# Fitting a helical minibinder to a rhodanese-like domain

This site asks a binder to cover exposed aromatic rings while accommodating the charged side chains and backbone polar groups beside them. Burying a ring is generally favorable, but a polar group that loses its water needs a new partner. The target is a rhodanese-like domain-containing protein from Actinomycetota, and the binder has 74 residues.

Target sequence: MTDWEHPADAATAAGYFSARLACETDCADVAVARADPDLGGRLVVIDARSADAYAAGHLPGAVRLPEPTVESLAAFGDDALLVTYCWGPHCNGATKLASRIAALGFGVREMLGGVWGWQQEGFELETQS

Starting binder: QLPTREEFARLFREGDADRAFDLAFDEIANGPNAKPPEALAEFQQEILKLMYAQGSGYFKASDEMLDLIMERIQ

Predicted structure:
């Protein structure tokens, strides 16, 4: 049950929400970045779902990286902007993959909303890579 | 033997919806009654439709989601 009378102190909350902004993005921002002439070529969108779900429909240009390594991540280039996504709200596959990528020393964000959010925004899915 | 309805329900209750979907997709694609790629795409669209209709409740082993999964893995 939420303890409405005792929210975190302001400094703690400011730090927490700043970290969230640095670690997360949303479907609309990813769509804008994909179309941006400076960012689009740097963006690496990583589907954290199974190969079968990926084949059934994924974000345009998305790749799978089920076993991230320093070598495979470095291969995206020094200026790559890594973004993970999964099914949607309450699914944590994208979070788990992002945690593994970060533990290997690479910057990463999670796209909130996943495939569900992407489709709800009216964006198309790709069925073949 | 096909995964049971109770097995899928348990995964959703434990907050492991990703595993539940992975298992369902694997059975449809590679199980004893393997289906063509069109069936996977249709299944995905039905999942997304239920997620939209049910909002945050889709993670809680809804009968509609479990019925869909059990129907499509047959």
């Amino acid at each position: 049950m939420t303890d409405w009378e005792h929210p975190a102190d302001a400094a703690t909350a400011a730090g927490y929400f700043s970290a969230r902004l640095a670690c997360e993005t949303d479907c609309a921002d990813v769509a804008v970045a994909r179309a941006d002439p400076d960012l689009g070529g740097r963006l690496v969108v990583i589907d954290a779902r199974s190969a079968d779900a990926y084949a059934a429909g994924h974000l345009p240009g998305a790749v799978r990286l089920p076993e991230p390594t320093v070598e495979s991540l470095a291969a995206f280039g020094d200026d790559a902007l890594l973004v993970t996504y999964c099914w949607g709200p309450h699914c944590n596959g994208a979070t788990k993959l992002a945690s593994r990528i970060a533990a290997l020393g690479f910057g990463v964000r999670e796209m909130l909303g996943g495939v569900w959010g992407w489709q709800q925004e009216g964006f198309e899915l790709e069925t073949q890579s | 033997q096909l995964p049971t309805r109770e097995e899928f329900a348990r995964l959703f209750r434990e907050g492991d919806a990703d595993r539940a979907f992975d298992l369902a997709f694997d059975e449809i694609a590679n199980g004893p009654n393997a289906k063509p790629p069109e069936a996977l795409a249709e299944f995905q669209q039905e999942i997304l439709k239920l997620m939209y209709a049910q909002g945050s409740g889709y993670f809680k082993a809804s009968d509609e989601m479990l019925d869909l999964i059990m129907e499509r893995i047959q």

No binder here has been made or assayed; all structures and outcomes are computed.

Binder helix 2 runs past the target's Ser50, Asp52, Trp87 and Cys91, while helix 3 reaches from Arg49 and Trp87 toward Trp116. Each candidate is built on the best design so far, the parent, and compared with it.

## Two helices around the target's Trp87

The model suggests that F25M raises affinity for the target. On binder helix 2, Met25 touches the same target residues as the phenylalanine it replaces: Asp52, Ala53 and Trp87. Elsewhere, binder Asp16 gains a salt bridge to target Lys96, and binder Asp22 gains hydrogen bonds to target Ser50. The flexible side chain may let the helix settle differently. This candidate becomes the parent.

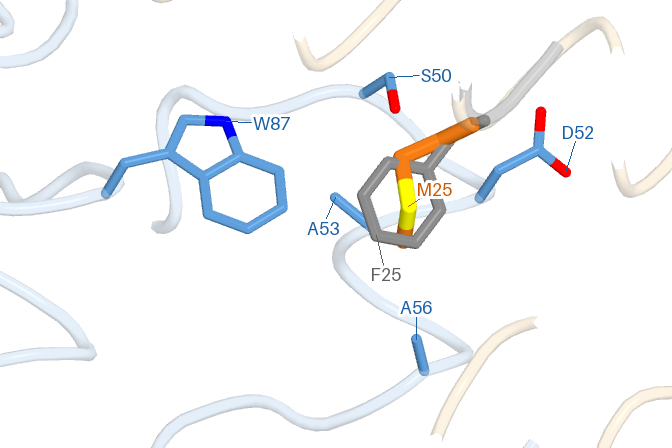
F25M, with the old side chain in gray, the new one in orange, and target Ser50, Asp52, Ala53, Ala56 and Trp87 in blue. Each close-up shows one of several predicted models, with close polar atoms joined by dashes; some don't hold up in repeat predictions, and the text doesn't count them.

The binder is altered by Q44F, and its predicted grip loosens sharply. On helix 3, the parent's Gln44 lies against target Ala56 and Trp87 and hydrogen-bonds to Arg49 and the Gly57 backbone. A phenyl ring can make neither bond, a possible cause, though the candidate has no reliable bound structure to inspect. Gln44 stays.

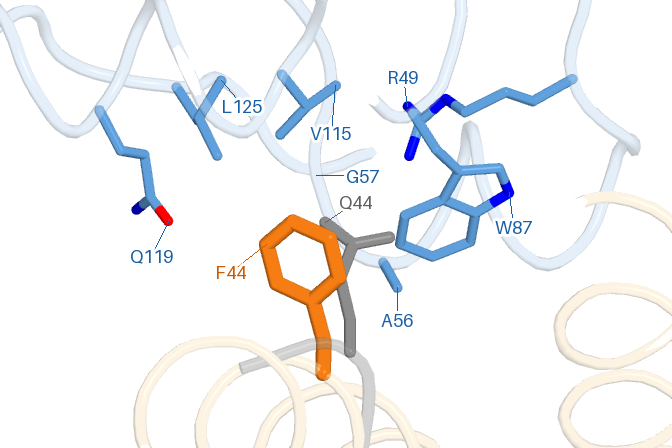
Q44F among target Arg49, Ala56, Gly57 and Trp87.

Engineered into the parent, D22E roughly preserves predicted binding. Asp22, on binder helix 2, touches target Arg49 and hydrogen-bonds to Ser50 and Trp87. The longer glutamate only rests against Ser50, and binder Asn30 loses its bond to target Asp52, while binder Phe59 picks up target His90. The lost bonds appear to carry little net cost. The parent is unchanged.

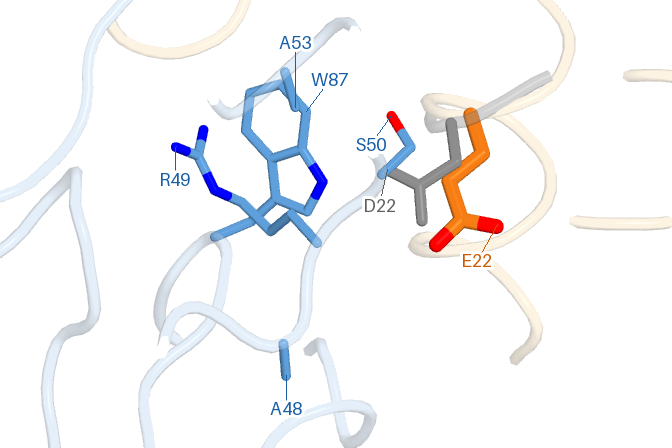
D22E beside target Arg49, Ser50 and Trp87.

The model suggests that L40E leaves affinity lower than before. Leu40, on binder helix 3, leans on target Asp52 and Ala56. A carboxylate here would plausibly be repelled by the first and suit the second poorly, but the candidate cannot be placed on the target with confidence. Leu40 stays.

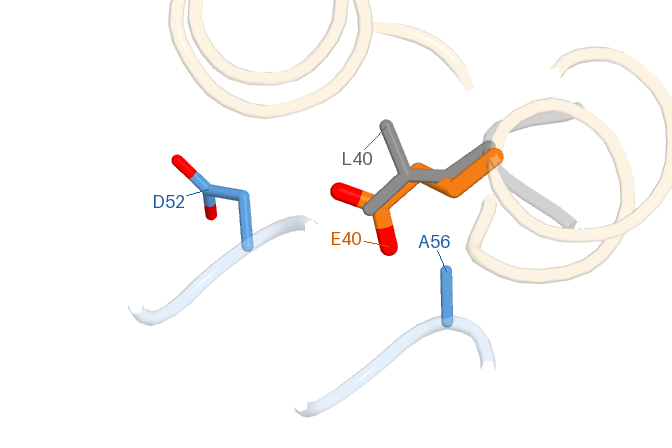
L40E beside target Asp52 and Ala56.

## The loop after helix 3

The binder is altered by G55K, and its computed grip stays about the same. Gly55 only grazes target His90, and the lysine finds no lasting partner. Binder Phe59 gains contact with His90, while other contacts lapse, including the salt bridge to target Lys96. The substitution is not kept.

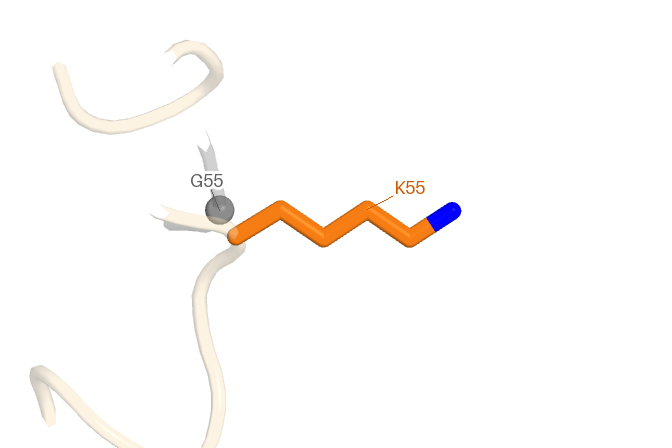
G55K, with no target residue near enough to be drawn.

## Helix 2, from target Ser50 to Gly93

Introduced into the parent, M25L is predicted to leave binding much as it is. Leucine keeps methionine's contacts with target Ala53 and Trp87 but not Asp52. The salt bridge to target Lys96 disappears again, so that bridge alone is unlikely to explain the earlier gain from F25M. Either aliphatic side chain seems to serve, and Met25 stays.

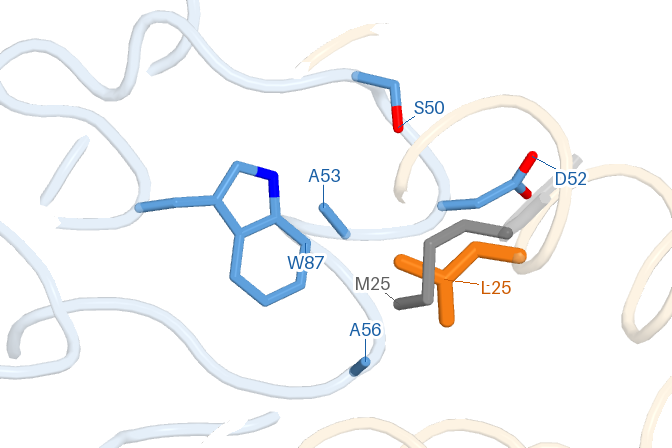
M25L near target Asp52, Ala53 and Trp87.

The model suggests that D22N leaves affinity about where it is. The amide keeps the hydrogen bond to the target's Ser50 backbone but gives up those to the Ser50 side chain and Trp87. Together with D22E, this implies that neither the charge nor the exact length is essential at binder position 22. Asp22 is retained.

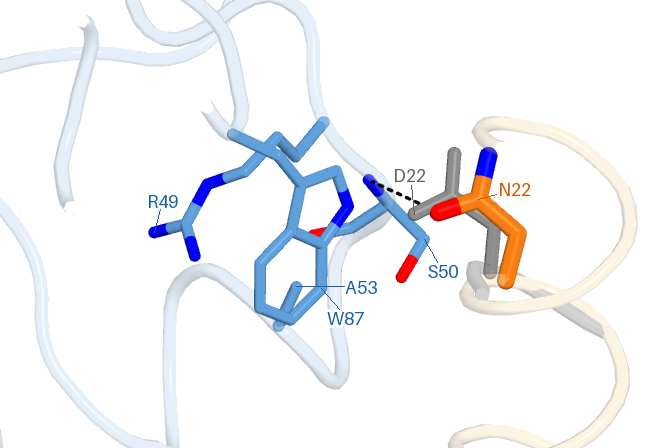
D22N beside target Arg49, Ser50, Ala53 and Trp87.

The binder is altered by D18M, which loosens its predicted grip. Binder Asp18 touches target Cys91 and hydrogen-bonds to the backbone of Asn92 and Gly93. Methionine touches target Cys86 and Cys91 but makes neither bond, and binder Phe21 loses contact with Cys91. Backbone NH groups are good partners for a carboxylate, and nonpolar contact probably cannot make up for them. Asp18 stays.

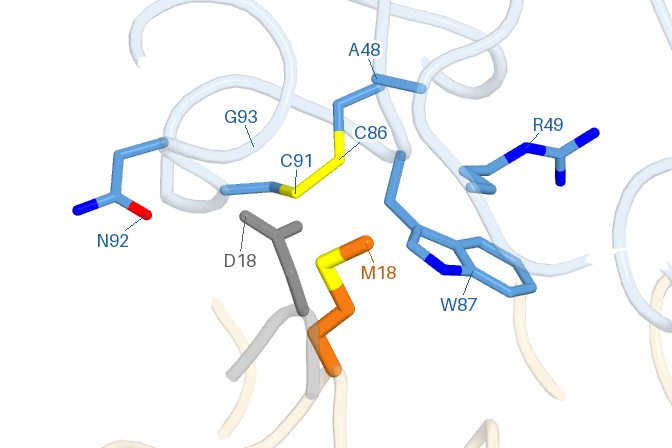
D18M among target Cys86, Cys91, Asn92 and Gly93.

## The middle of helix 3

Built into the parent, Q44I greatly weakens predicted binding. No dependable bound structure emerges. Like phenylalanine, isoleucine cannot replace glutamine's hydrogen bonds to target Arg49 and Gly57. That two such different shapes fare so poorly points to lost polarity as the cause. The candidate is dropped.

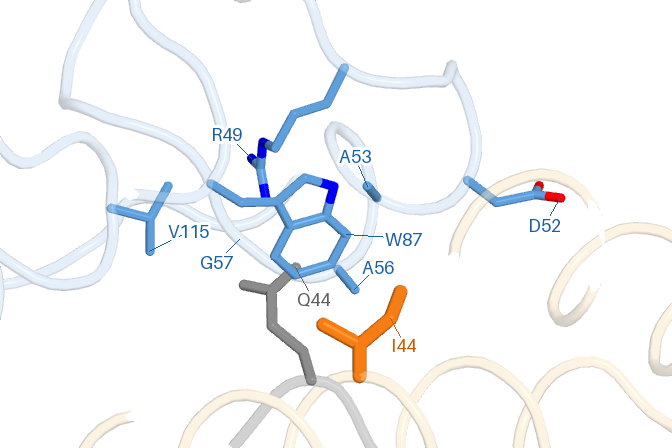
Q44I among target Arg49, Ala56, Gly57 and Trp87.

The model suggests that Q44H leaves affinity essentially unchanged. Histidine keeps the hydrogen bond to target Arg49 and the contacts with Ala56 and Trp87, and touches Gly57 without bonding to it. Across the variants at binder position 44, a polar partner for Arg49 looks like the important feature. With no gain, Gln44 stays.

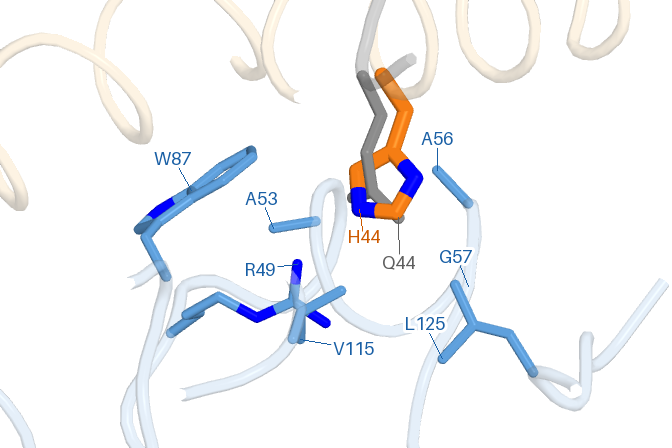
Q44H with target Arg49, Ala56, Gly57 and Trp87.

Engineered into the parent, I47L approximately preserves computed binding. Both isomers rest against target Trp87, while binder Met51 trades target Gly88 for His90. The position of the branch seems to matter little here. Ile47 is retained.

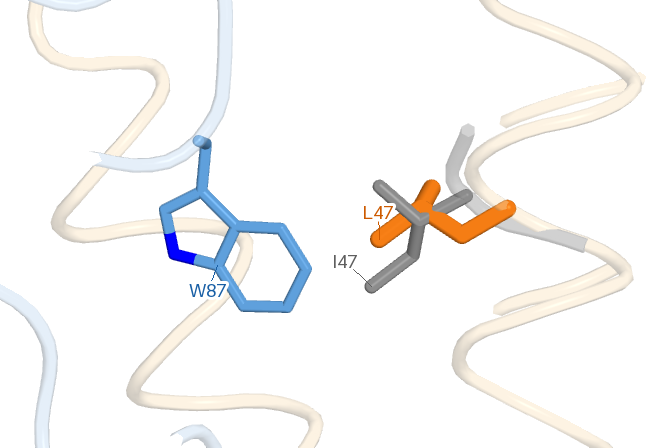
I47L beside target Trp87.

## Around the target's His90 and Trp116

The binder is altered by F21Y, and its predicted grip tightens. On helix 2, the ring keeps its contacts with target Trp87 and Cys91, and now also touches and hydrogen-bonds to His90. Tyrosine differs only by a hydroxyl, so that bond is the likely source of the gain. This candidate becomes the parent.

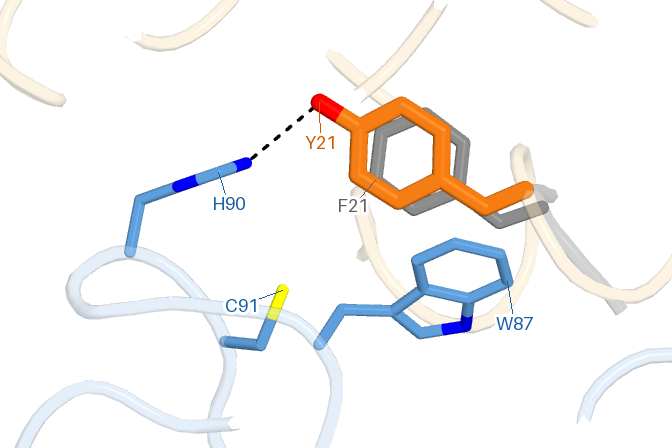
F21Y with target Trp87, His90 and Cys91.

Introduced into this parent, M51F sharply weakens predicted binding. Met51, on binder helix 3, touches target Trp87, His90 and Trp116, whereas phenylalanine reaches only the latter two. Binder Asp22 also loses its bond to Trp87, and binder Leu40 leaves target Ala56. In these surroundings the rigid ring may disturb how both helices sit. The parent is unchanged.

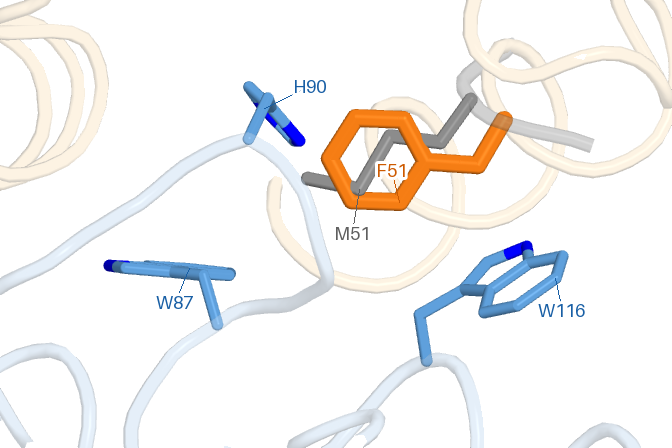
M51F among target Trp87, His90 and Trp116.

The model suggests that M51F/Y52E/K60E leaves affinity higher than the parent's. Binder Phe51 now keeps methionine's contacts with target Trp87, His90 and Trp116 and adds Gly88. Binder Tyr52 lies against target Trp116 and Gln120, and its glutamate replacement against Trp116 alone. Binder position 60, in a loop, has no stable target contact before or after.

Since M51F alone fares badly, its effect appears to depend on its companions. Removing the neighboring tyrosine may give the ring room, or the added negative charge may help, but no single substitution can be credited. All three are carried forward.

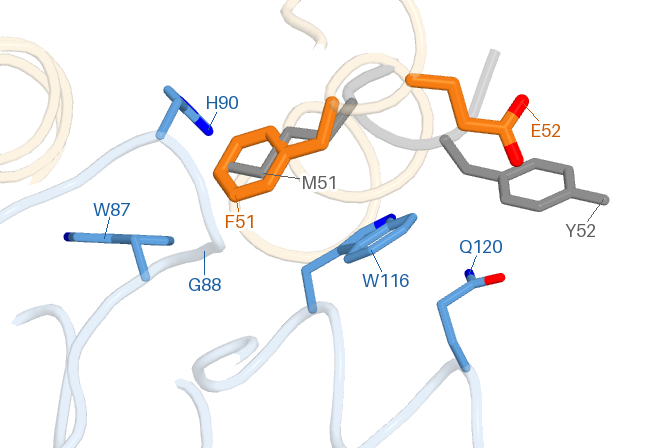
M51F/Y52E with target Trp87, Gly88, His90, Trp116 and Gln120.

The binder is altered by Y21F, and its modelled grip becomes far looser. Without the hydroxyl, the ring loses target His90 and Cys91 and keeps only Trp87. Binder Phe51 loses His90 too, which suggests that the tyrosine's hydrogen bond helps organize this corner of the interface. Tyr21 stays.

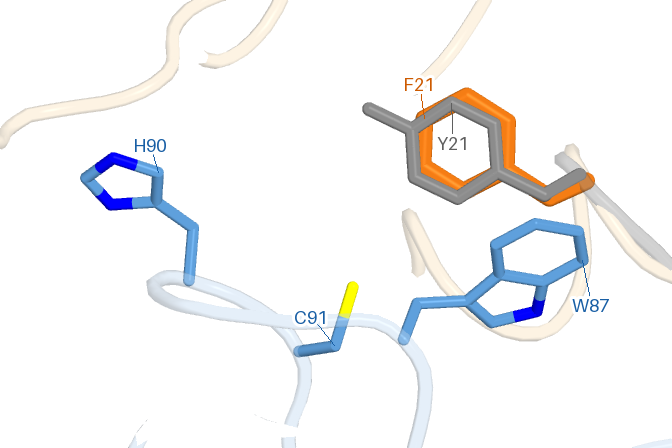
Y21F with target Trp87, His90 and Cys91.

## The helix faces and their margins

Engineered into the parent, I28V tightens predicted binding. Neither side chain at this helix 2 position holds a contact with the target, yet binder Asp22 now touches target Arg49, and binder Leu48 reaches target Trp87. The contacts offer no direct explanation; a small shift in the binder's own packing is possible. This candidate becomes the parent.

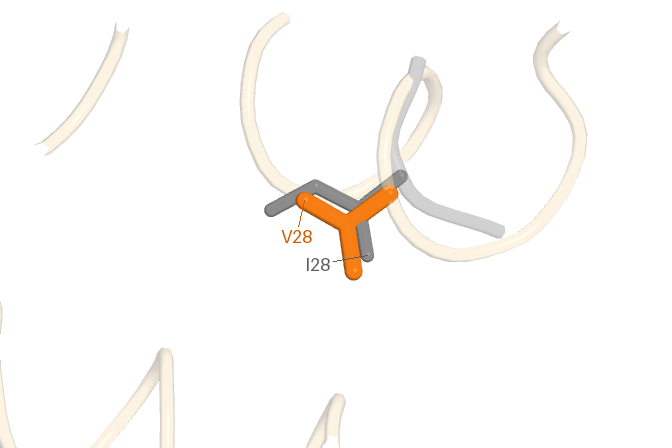
I28V, with no target residue close enough to appear.

The model suggests that Y21F/M25F/E52Y leaves affinity far lower. Binder Phe25 adds target Ala56 to methionine's contacts, and binder Tyr52 sits more fully against target Trp116 than glutamate does. Binder Phe21, however, again loses target His90 and Cys91. Y21F alone is very costly in the previous parent and may account for this result, though the other substitutions are not separated here. None is kept.

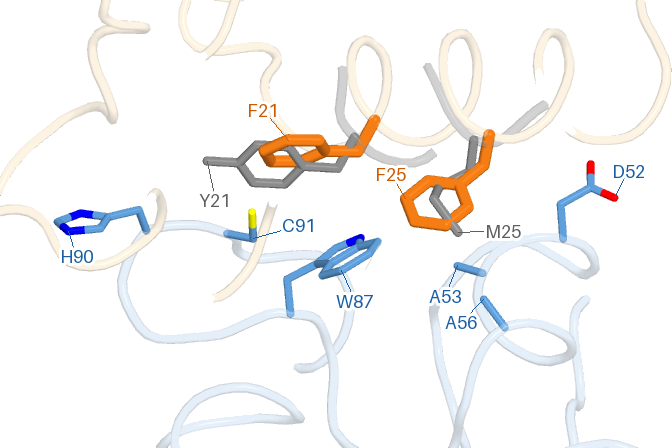
Y21F/M25F with target Asp52, Ala53, Ala56, Trp87, His90 and Cys91.

The binder is altered by E52D, and its expected grip is about the same. On helix 3, the parent's Glu52 only brushes target Trp116 and Gln120, whereas the shorter aspartate hydrogen-bonds to Trp116. Competition from water may leave that bond worth little. Glu52 stays.

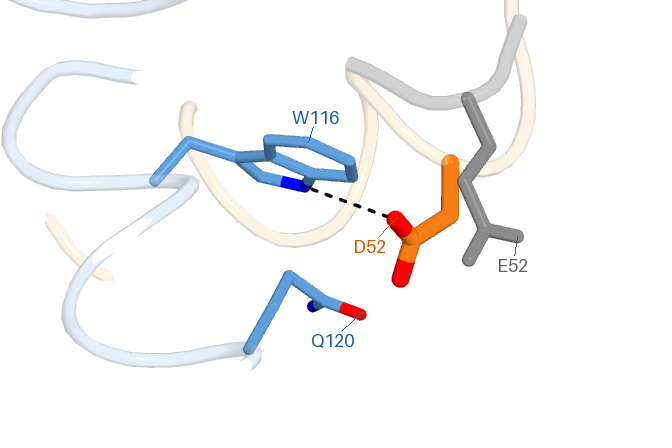
E52D beside target Trp116 and Gln120.

Built into the parent, A17V weakens predicted binding. Ala17, on binder helix 2, only skims target His90 and Cys91, and valine makes fuller contact with both. Binder Asp18 gains a bond to the target's Asn92 backbone but loses Cys86, and binder Asp22 loses target Arg49. Crowding or valine's lower helix propensity may outweigh the added contact. Ala17 stays.

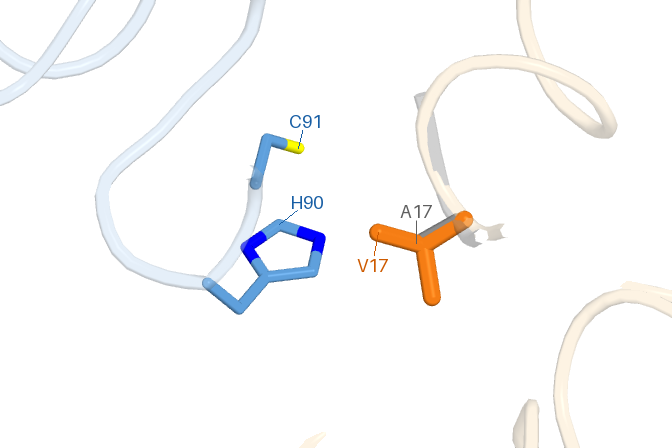
A17V beside target His90 and Cys91.

## The whole interface

The best design carries F21Y/F25M/I28V/M51F/Y52E/K60E. It is predicted to bind far better than the starting binder, and its interface is modelled with confidence.

Final binder: QLPTREEFARLFREGDADRAYDLAMDEVANGPNAKPPEALAEFQQEILKLFEAQGSGYFEASDEMLDLIMERIQ

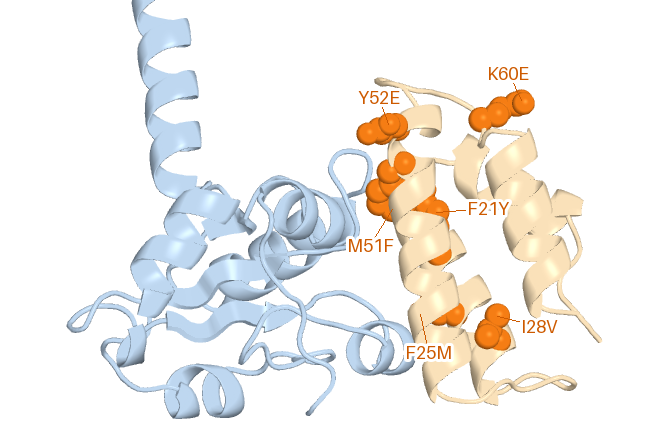
The final complex, with the target in pale blue, the binder in pale orange, and side chains that differ from the start as orange spheres.

The predictions favor a binder that surrounds target Trp87 with nonpolar surface and places polar groups at its border. On binder helix 2, that means tyrosine at 21 to bond with target His90, aspartate at 18 for the target backbone at Gly93, and methionine or leucine at 25. On helix 3, it means glutamine or histidine at 44 to meet target Arg49, leucine at 40, and isoleucine or leucine at 47. Binder Leu48 also covers target Trp87, Val115 and Trp116, though it is never varied.

Phenylalanine at binder position 51 is favored only in the company of Y52E/K60E, and valine is preferred to isoleucine at 28, away from the target. Positions 22 and 55 tolerate the changes tried. The predictions argue against a nonpolar side chain at 44, methionine at 18, glutamate at 40, valine at 17, and removal of the hydroxyl at 21.